Edits to a nanobody modelled against an IclR family regulator

The target was an IclR family transcriptional regulator from Actinomycetes.

Target sequence: MKDEARSEKGSNLIGVERTARILSAVADAENGNLTEIARRTSLNEATVLRYLNSLAALGYVERFNTAQYRLGWEIFRLGQRAFSGQVPADAVLPTMERLMLEFNETVNFAANKERSVVILEVVEGRRAVTKLSNVGQSDPWHASALGKALMATMPDSVWRDIVASSGLPELTPHTITTMKKMAAEITEVRQRGFAVDREEAAEELTCVAAAVPVTGGGPSRYALSISFLTHRLTPERLEHAGAQVIAGAAEIAKKLP

Starting nanobody (both chains numbered sequentially): QVQLVETGGGLVQAGGSLRLSCAASGRTISDYIIAWFRQAPGTEREFVALIWRKGSTKYADSVKGRFVISRDNDKNMAYLQMNSLKSEDTAIYYCGAGTNRRHYSPNTADRYDYWGQGTQVTVSS

Here is the predicted structure of the unmutated complex.
Amino acid sequence: MKDEARSEKGSNLIGVERTARILSAVADAENGNLTEIARRTSLNEATVLRYLNSLAALGYVERFNTAQYRLGWEIFRLGQRAFSGQVPADAVLPTMERLMLEFNETVNFAANKERSVVILEVVEGRRAVTKLSNVGQSDPWHASALGKALMATMPDSVWRDIVASSGLPELTPHTITTMKKMAAEITEVRQRGFAVDREEAAEELTCVAAAVPVTGGGPSRYALSISFLTHRLTPERLEHAGAQVIAGAAEIAKKLP
Amino acid sequence: QVQLVETGGGLVQAGGSLRLSCAASGRTISDYIIAWFRQAPGTEREFVALIWRKGSTKYADSVKGRFVISRDNDKNMAYLQMNSLKSEDTAIYYCGAGTNRRHYSPNTADRYDYWGQGTQVTVSS
Repeated sequence: MKDEARSEKGSNLIGVERTARILSAVADAENGNLTEIARRTSLNEATVLRYLNSLAALGYVERFNTAQYRLGWEIFRLGQRAFSGQVPADAVLPTMERLMLEFNETVNFAANKERSVVILEVVEGRRAVTKLSNVGQSDPWHASALGKALMATMPDSVWRDIVASSGLPELTPHTITTMKKMAAEITEVRQRGFAVDREEAAEELTCVAAAVPVTGGGPSRYALSISFLTHRLTPERLEHAGAQVIAGAAEIAKKLP
Repeated sequence: QVQLVETGGGLVQAGGSLRLSCAASGRTISDYIIAWFRQAPGTEREFVALIWRKGSTKYADSVKGRFVISRDNDKNMAYLQMNSLKSEDTAIYYCGAGTNRRHYSPNTADRYDYWGQGTQVTVSS
């Protein structure tokens, strides 16, 4: 019987699975510490160290201090090739810069990439204390304004399937954690034309987002957001930002092929 | 970067109380979600309690009503008051600090970037 051979063939890729887990753990471990990388991967330190040495020889990781590691140049090179030609920066950056100058807050541009909300461009506010948004970063579907804006353009069966798969984890006390409330939120986003994340993904941050319209209608591939410190946001400023992010998304839509 | 040190563990009889402390240095804890996790031999770290930056709290079902998490940002301290202790509460208790990680639930260890070395709590019958 061939079924047992297929199962054993799947196990022949353990080294690839471990490599991927270790690379992710290196990316996620803030200080690059070997002990923390081992903890995140559930592998012993000796095993992790052997993989890290091999990955360092190939340029995938870099040892920068005793027992401290970070992602290496080869990851950057591969990442650049993976994102090359996705969306021309000239199509989005002028609009993003205009919004940043108007609000002096961080502006993000994201895509639905293989059922993930992936940040493609960031224009940081000049007063922002932290630079937390990075190109390639993923946002939660249910808790980010970007995710909610994208889901609002989808048929109900599609966004419900996304949420069923990704879950509704409570990221803050304000996160929507039930399907019933999520459905009500999506209805509100459709009616308003823009999404609002009221400290749902991160405390003290309130974001607005609009999906980039698609010619002929249908689900959007891209969305645009503005991220505020909540204490700098009045109801009037929120409404204005909503209108401006809608207008910015429409502007970007005209520049895309 | 923040460094965390747990204190207050020890041996206690079932039904008793202990108060764990988590002292932070290097950075103020006001920037972090603070959580307590515990680990018994042969298990993964188990969520116990968390406190968000603005003071909202959440507890594992197994400790709800018996444990109280708190923070004192002025003293750069977090605490876990453990009452009505049971033998099942025996574990090493870890204090964790984490920032805005969008895809990790604060109920999971992966949300937290910095950890103390842990303090042993042993509940005898």

All structures and effects described here were computed by a prediction model, and none was confirmed by experiment.

Variant 1, W52N/R53K in CDR2, was predicted to be severely damaging relative to the starting design, the initial reference. Binder W52 had rested against target E170, T172, P173 and E203 and hydrogen-bonded to the L171 backbone, while binder R53 formed a salt bridge with target E204. The variant could not be placed reliably. Lysine keeps the positive charge, so loss of the broad indole ring seemed the likelier cause.

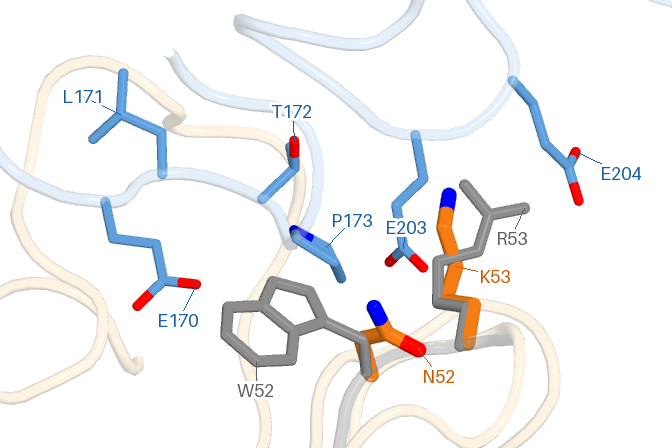
W52N/R53K laid onto the earlier pose near target E170–P173, E203 and E204, with old side chains gray, new ones orange and target residues blue. Each close-up shows one of several predicted models, with close polar atoms joined by dashes; the description keeps to bonds found in a majority of the models.

Variant 2, Y112L in CDR3, was predicted to be tolerated, with no clear gain, and was not kept. The tyrosine had only grazed target E36, R39 and R40, and leucine made no lasting contact. The pose shifted: binder Y104 met target P140, while binder R101 lost its salt bridge to target D28. The ring at 112 appeared to contribute little.

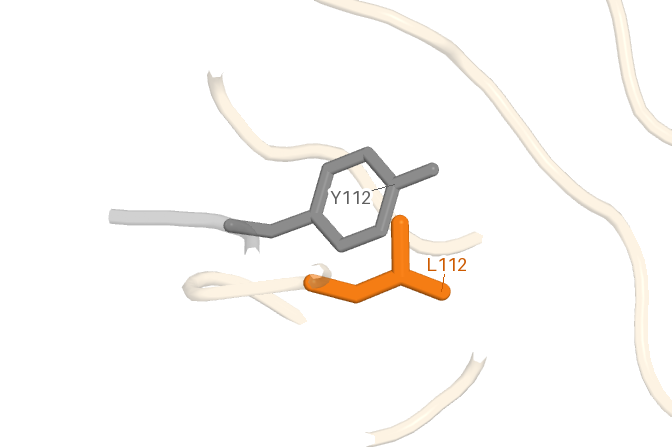
Y112L, with no target residue close enough to be drawn.

Variant 3, W52S/R102S, was expected to reduce affinity sharply. It removed both the CDR2 indole and a CDR3 arginine that had paired with target D139 and lain against P140. Serine is too short to replace either, and no dependable pose emerged, although the blame could not be apportioned.

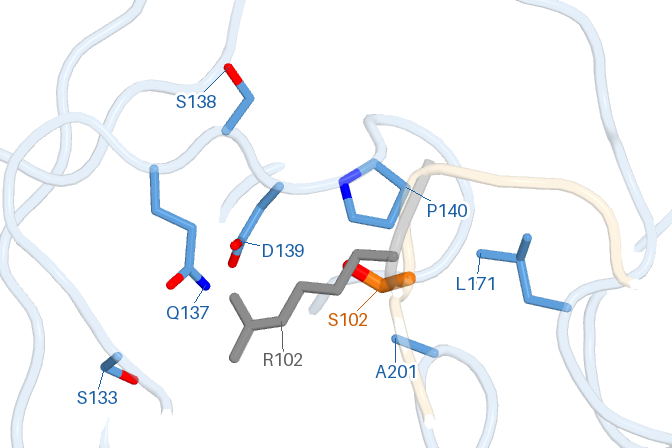
R102S laid onto the earlier pose near target S138, D139 and P140.

Variant 4, R53K/P106Y, was predicted to be advantageous and became the reference. Binder K53 still touched target E203 and hydrogen-bonded to it through its own backbone, but lacked the E204 salt bridge. In CDR3, proline had contacted target L171, whereas tyrosine lay against E170. The pose moved, bringing binder S105 onto target P169 and breaking the salt bridges from binder R101 and R102 to target D28 and D139. A closer fit along the target's P169–P173 loop may have outweighed those losses, but neither edit could be credited alone.

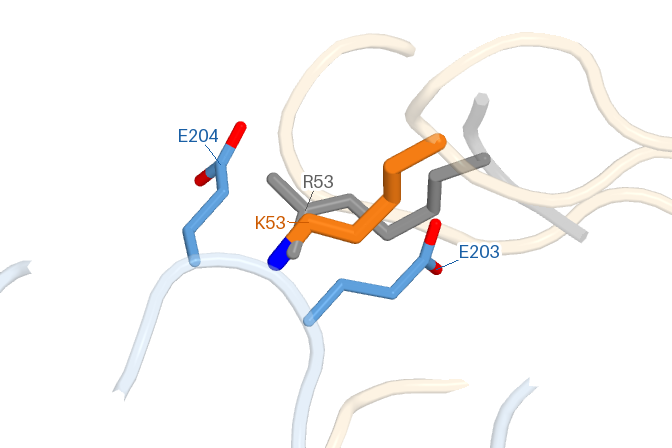
R53K beside target E203 and E204.

Variant 5, K53V/Y104K/S105F, was predicted to be highly damaging, and its placement was uncertain. In the reference, binder K53 had contacted target E203, Y104 had brushed target L171, and S105 had met target P169. Valine removed a long, positive side chain from an acidic loop, a plausible cost, though either CDR3 edit could also have mattered.

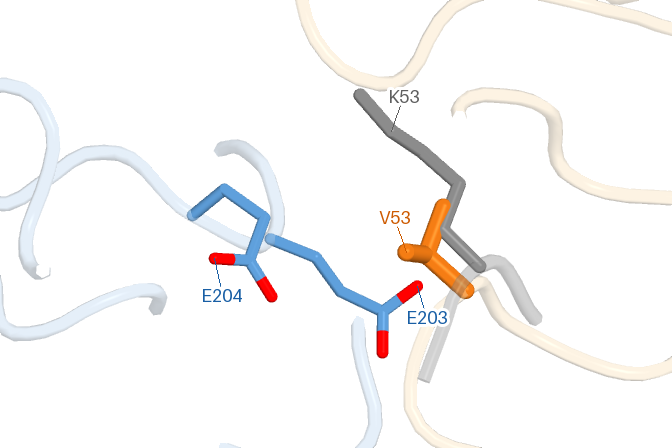
K53V beside target E203 and E204.

Variant 6, W52G/K54R, was expected to reduce affinity greatly and yielded no trustworthy pose. Arginine could in principle preserve the salt bridge from binder K54 to target E199. Glycine, however, left nothing to cover target T172, P173 and E203, making position 52 the stronger suspect.

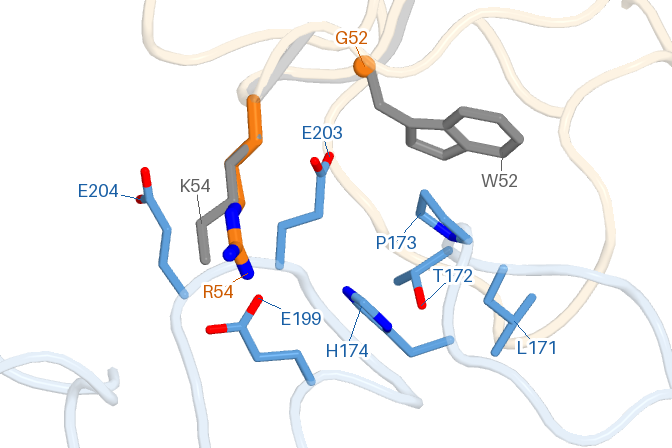
W52G/K54R laid onto the earlier pose near target T172, P173, E199 and E203.

Variant 7, W52H alone, was predicted to be severely damaging. The contacts with target T172, P173 and E203 gave way to an unresolved pose. Histidine is aromatic but smaller and more polar than tryptophan, which suggested that this site needed a large nonpolar face.

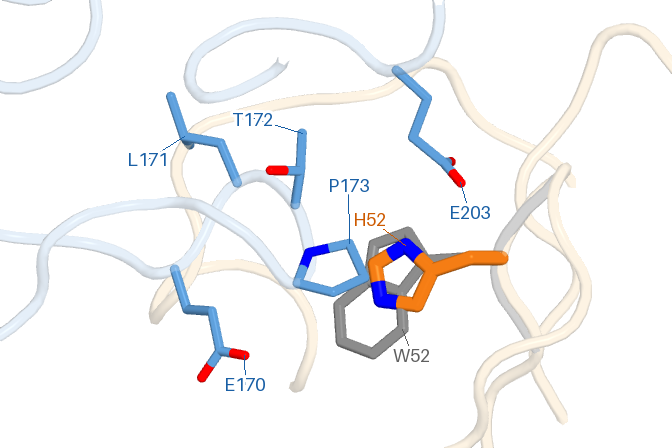
W52H laid onto the earlier pose near target T172, P173 and E203.

With variant 8, R101D/S105L in CDR3, a large reduction in affinity was expected. Binder R101 had held no persistent contact in the reference, and S105 had touched target P169. The variant had no reliable placement, and the old contacts did not explain why. A charge reversal facing a largely acidic surface was one possibility, but it was not separated from the leucine edit.

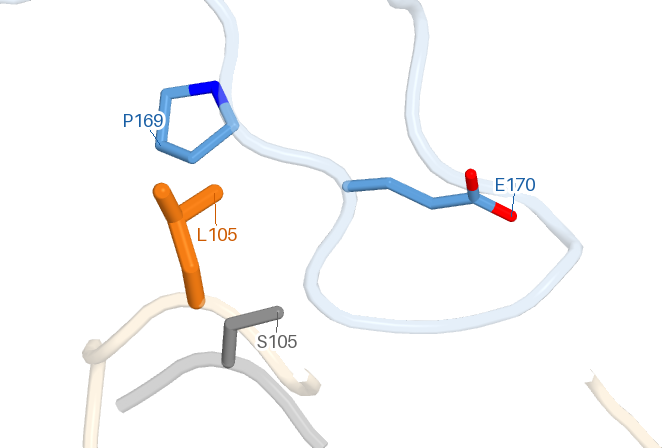
S105L beside target P169 and E170.

Variant 9, W52G alone, was expected to reduce affinity drastically. With no side chain to lie against target T172, P173 and E203, the binder could not be positioned with confidence. This edit was therefore sufficient to account for the result of variant 6.

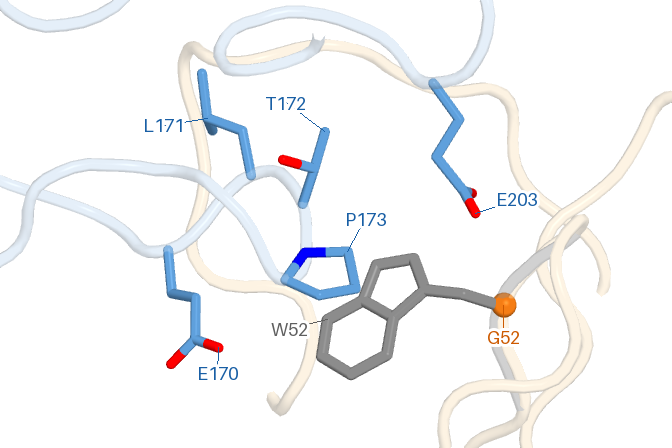
W52G laid onto the earlier pose near target T172, P173 and E203.

Variant 10, K53G/K54R/S105G, was predicted to be strongly damaging and gave no credible pose. The original binder residues had contacted target E203, E199 and P169, respectively. Two glycines would strip away side-chain contact and could loosen both CDR2 and CDR3. As in variant 5, positions 53 and 105 changed together, leaving their roles entangled.

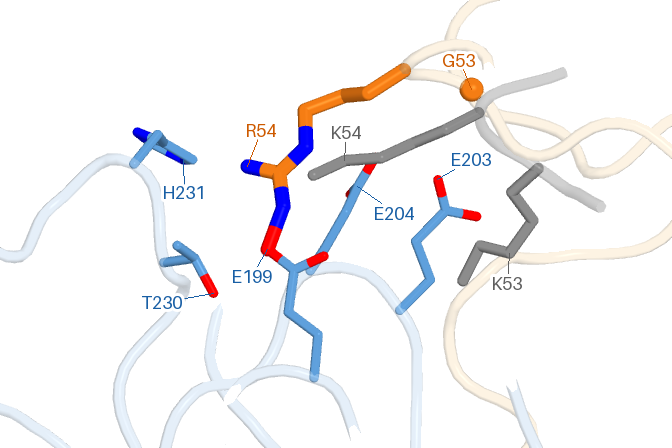
K53G/K54R near target E199, E203 and E204.

Variant 11, D110N in CDR3, was expected to enhance affinity and replaced the reference. The aspartate had made no stable contact in the preceding pose. Asparagine settled against target R40, in a helix, with hydrogen bonds involving the backbone of each residue. Binder Y106 also gained a backbone-to-backbone hydrogen bond with target E170. Unlike a carboxylate, an amide can donate a hydrogen bond to a backbone carbonyl, which may explain why a neutral residue suited a site beside arginine.

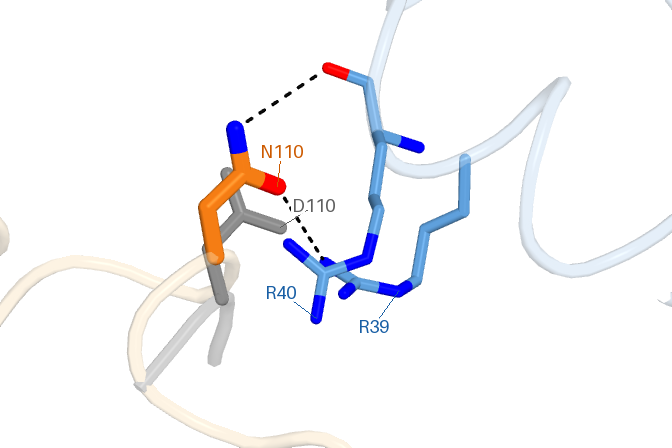
D110N beside target R39 and R40.

Variant 12, I33A in CDR1, was predicted to be advantageous and was carried forward. Both side chains only skimmed target E203, so direct contacts did not explain the gain. Binder D113 no longer lay close to the like-charged target E30, and the smaller residue may have eased crowding.

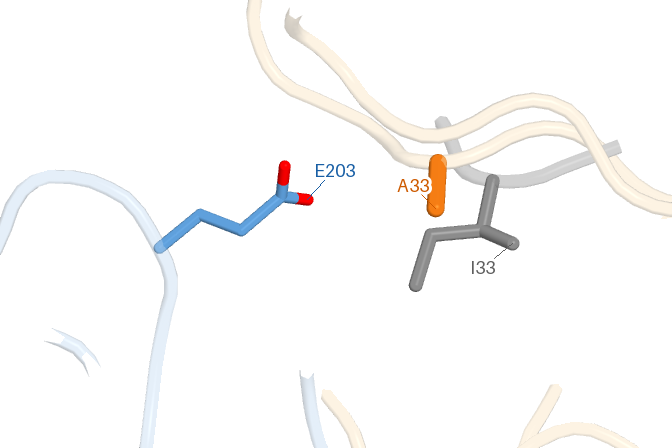
I33A beside target E203.

Variant 13, A33R, was predicted to be very damaging. Alanine's marginal contact with target E203 was replaced by an uncertain pose, despite the prospect of pairing opposite charges. Together with variant 12, this suggested that binder position 33 had little room.

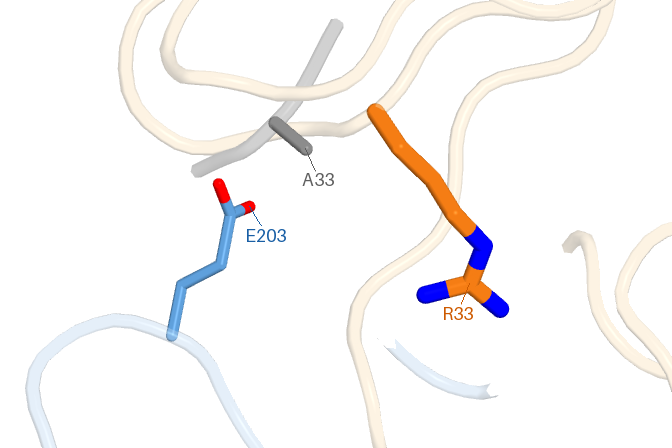
A33R beside target E203.

Variant 14, T28S/S105R, was expected to leave affinity essentially unchanged and was not adopted. Binder position 28, in CDR1, made no sustained contact as either residue. Arginine at 105 touched target P169 as serine had, and binder R102 gained contact with target D28. A long side chain could thus fit at 105, so bulk alone was an unlikely explanation for the earlier losses involving it.

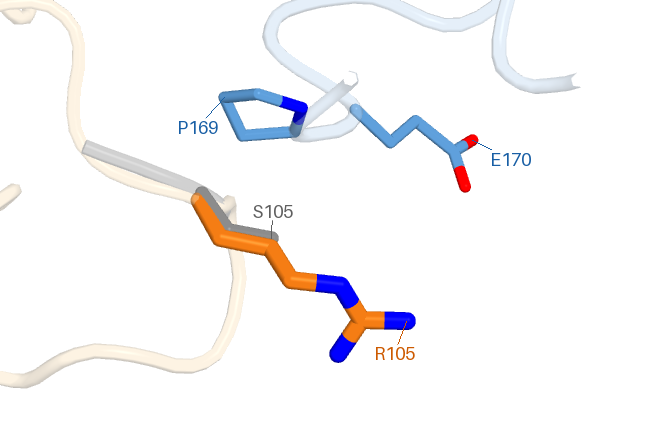
S105R beside target P169 and E170.

Variant 15, S105H/Y106R, was expected to reduce affinity markedly, and no convincing pose was found. Binder S105 had met target P169, while Y106 had lain against target E170 and bonded to its backbone. Arginine might have complemented that glutamate, but the two edits together may have disturbed the close backbone approach.

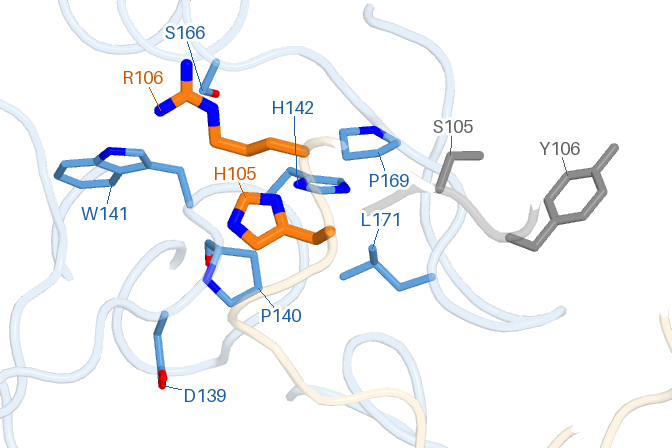
S105H/Y106R laid onto the earlier pose near target D139, P140, P169 and L171.

Variant 16, K54R/H103Y/Y106S, was expected to enhance affinity and became the reference. Binder R54 kept the salt bridge with target E199. Tyrosine at 103 gave up histidine's hydrogen bond to the target S138 backbone, but retained D139, P140 and L171 and also reached A201. Serine at 106 kept the backbone-to-backbone bond with target E170 and added hydrogen bonds to the backbones of E170 and L171. Binder W52 regained its contacts with those two residues, and K53 touched target E204. A larger ring at 103 and a small hydroxyl at 106 plausibly improved the fit, although no edit was isolated. The result also showed that K54R could be accommodated.

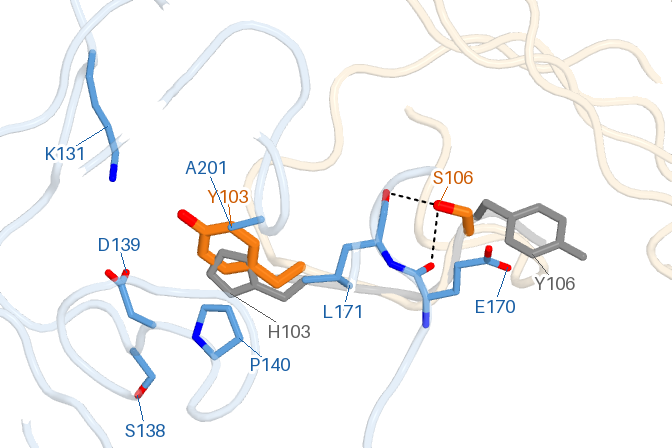
H103Y/Y106S among target S138, D139, P140, E170, L171 and A201.

Variant 17, R101K/A109L in CDR3, was predicted to be neutral and was not retained. Binder position 101 exchanged a faint contact with target D28 for one with E30, and position 109 lost its slight contact with target R39. Binder D113 came against target E30, while N110 lost its backbone hydrogen bond to target R40. Both edited positions appeared peripheral.

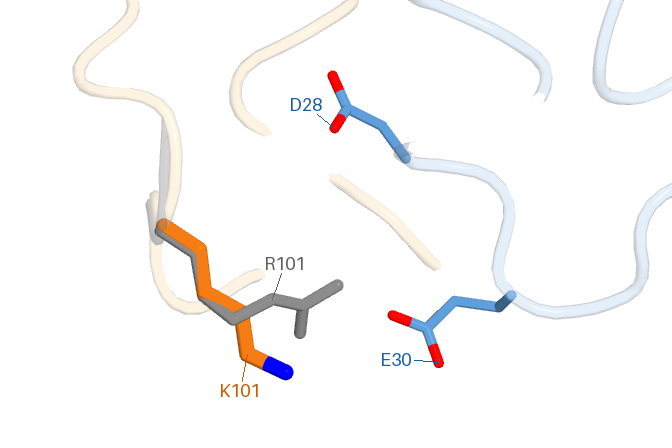
R101K near target D28 and E30.

The best design overall was variant 16, carrying I33A/R53K/K54R/H103Y/P106S/D110N. It had a confidently modelled interface and was predicted to bind far better than the starting nanobody.

Final sequence: QVQLVETGGGLVQAGGSLRLSCAASGRTISDYAIAWFRQAPGTEREFVALIWKRGSTKYADSVKGRFVISRDNDKNMAYLQMNSLKSEDTAIYYCGAGTNRRYYSSNTANRYDYWGQGTQVTVSS

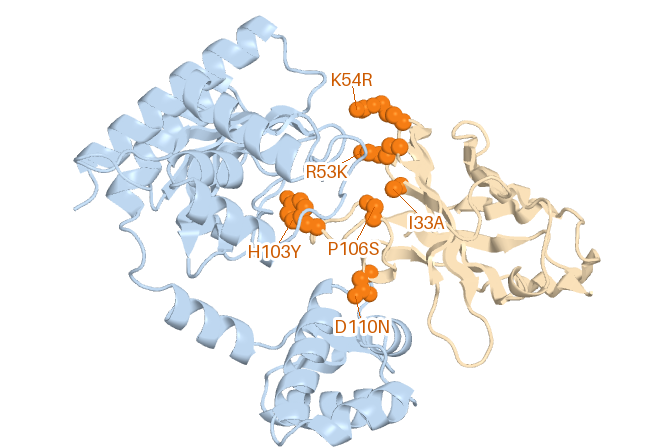
The final complex, with the target pale blue, the binder pale orange and side chains that differ from the start shown as orange spheres.

Against this target, the predictions favored above all a tryptophan at binder position 52, spanning the target's E170–P173 loop and E203. Around it, they favored positive side chains at binder 53, 54 and 58, paired with target E204, E199 and E170. In CDR3, the preferred combination had an aromatic residue at 103 over target D139, P140, L171 and A201, a small hydrogen-bonding residue at 106 against the target loop backbone, and a neutral amide at 110 beside target R40. Binder R102 and Y104 engaged target D28, and binder D113 and Y114 engaged target R40 and E30, respectively. A small residue was favored at binder 33. The clearest things to avoid were shrinking W52 and placing arginine at 33. Removing the positive side chain at 53 and introducing an acid at 101 were also suspect, but were tested only alongside other edits.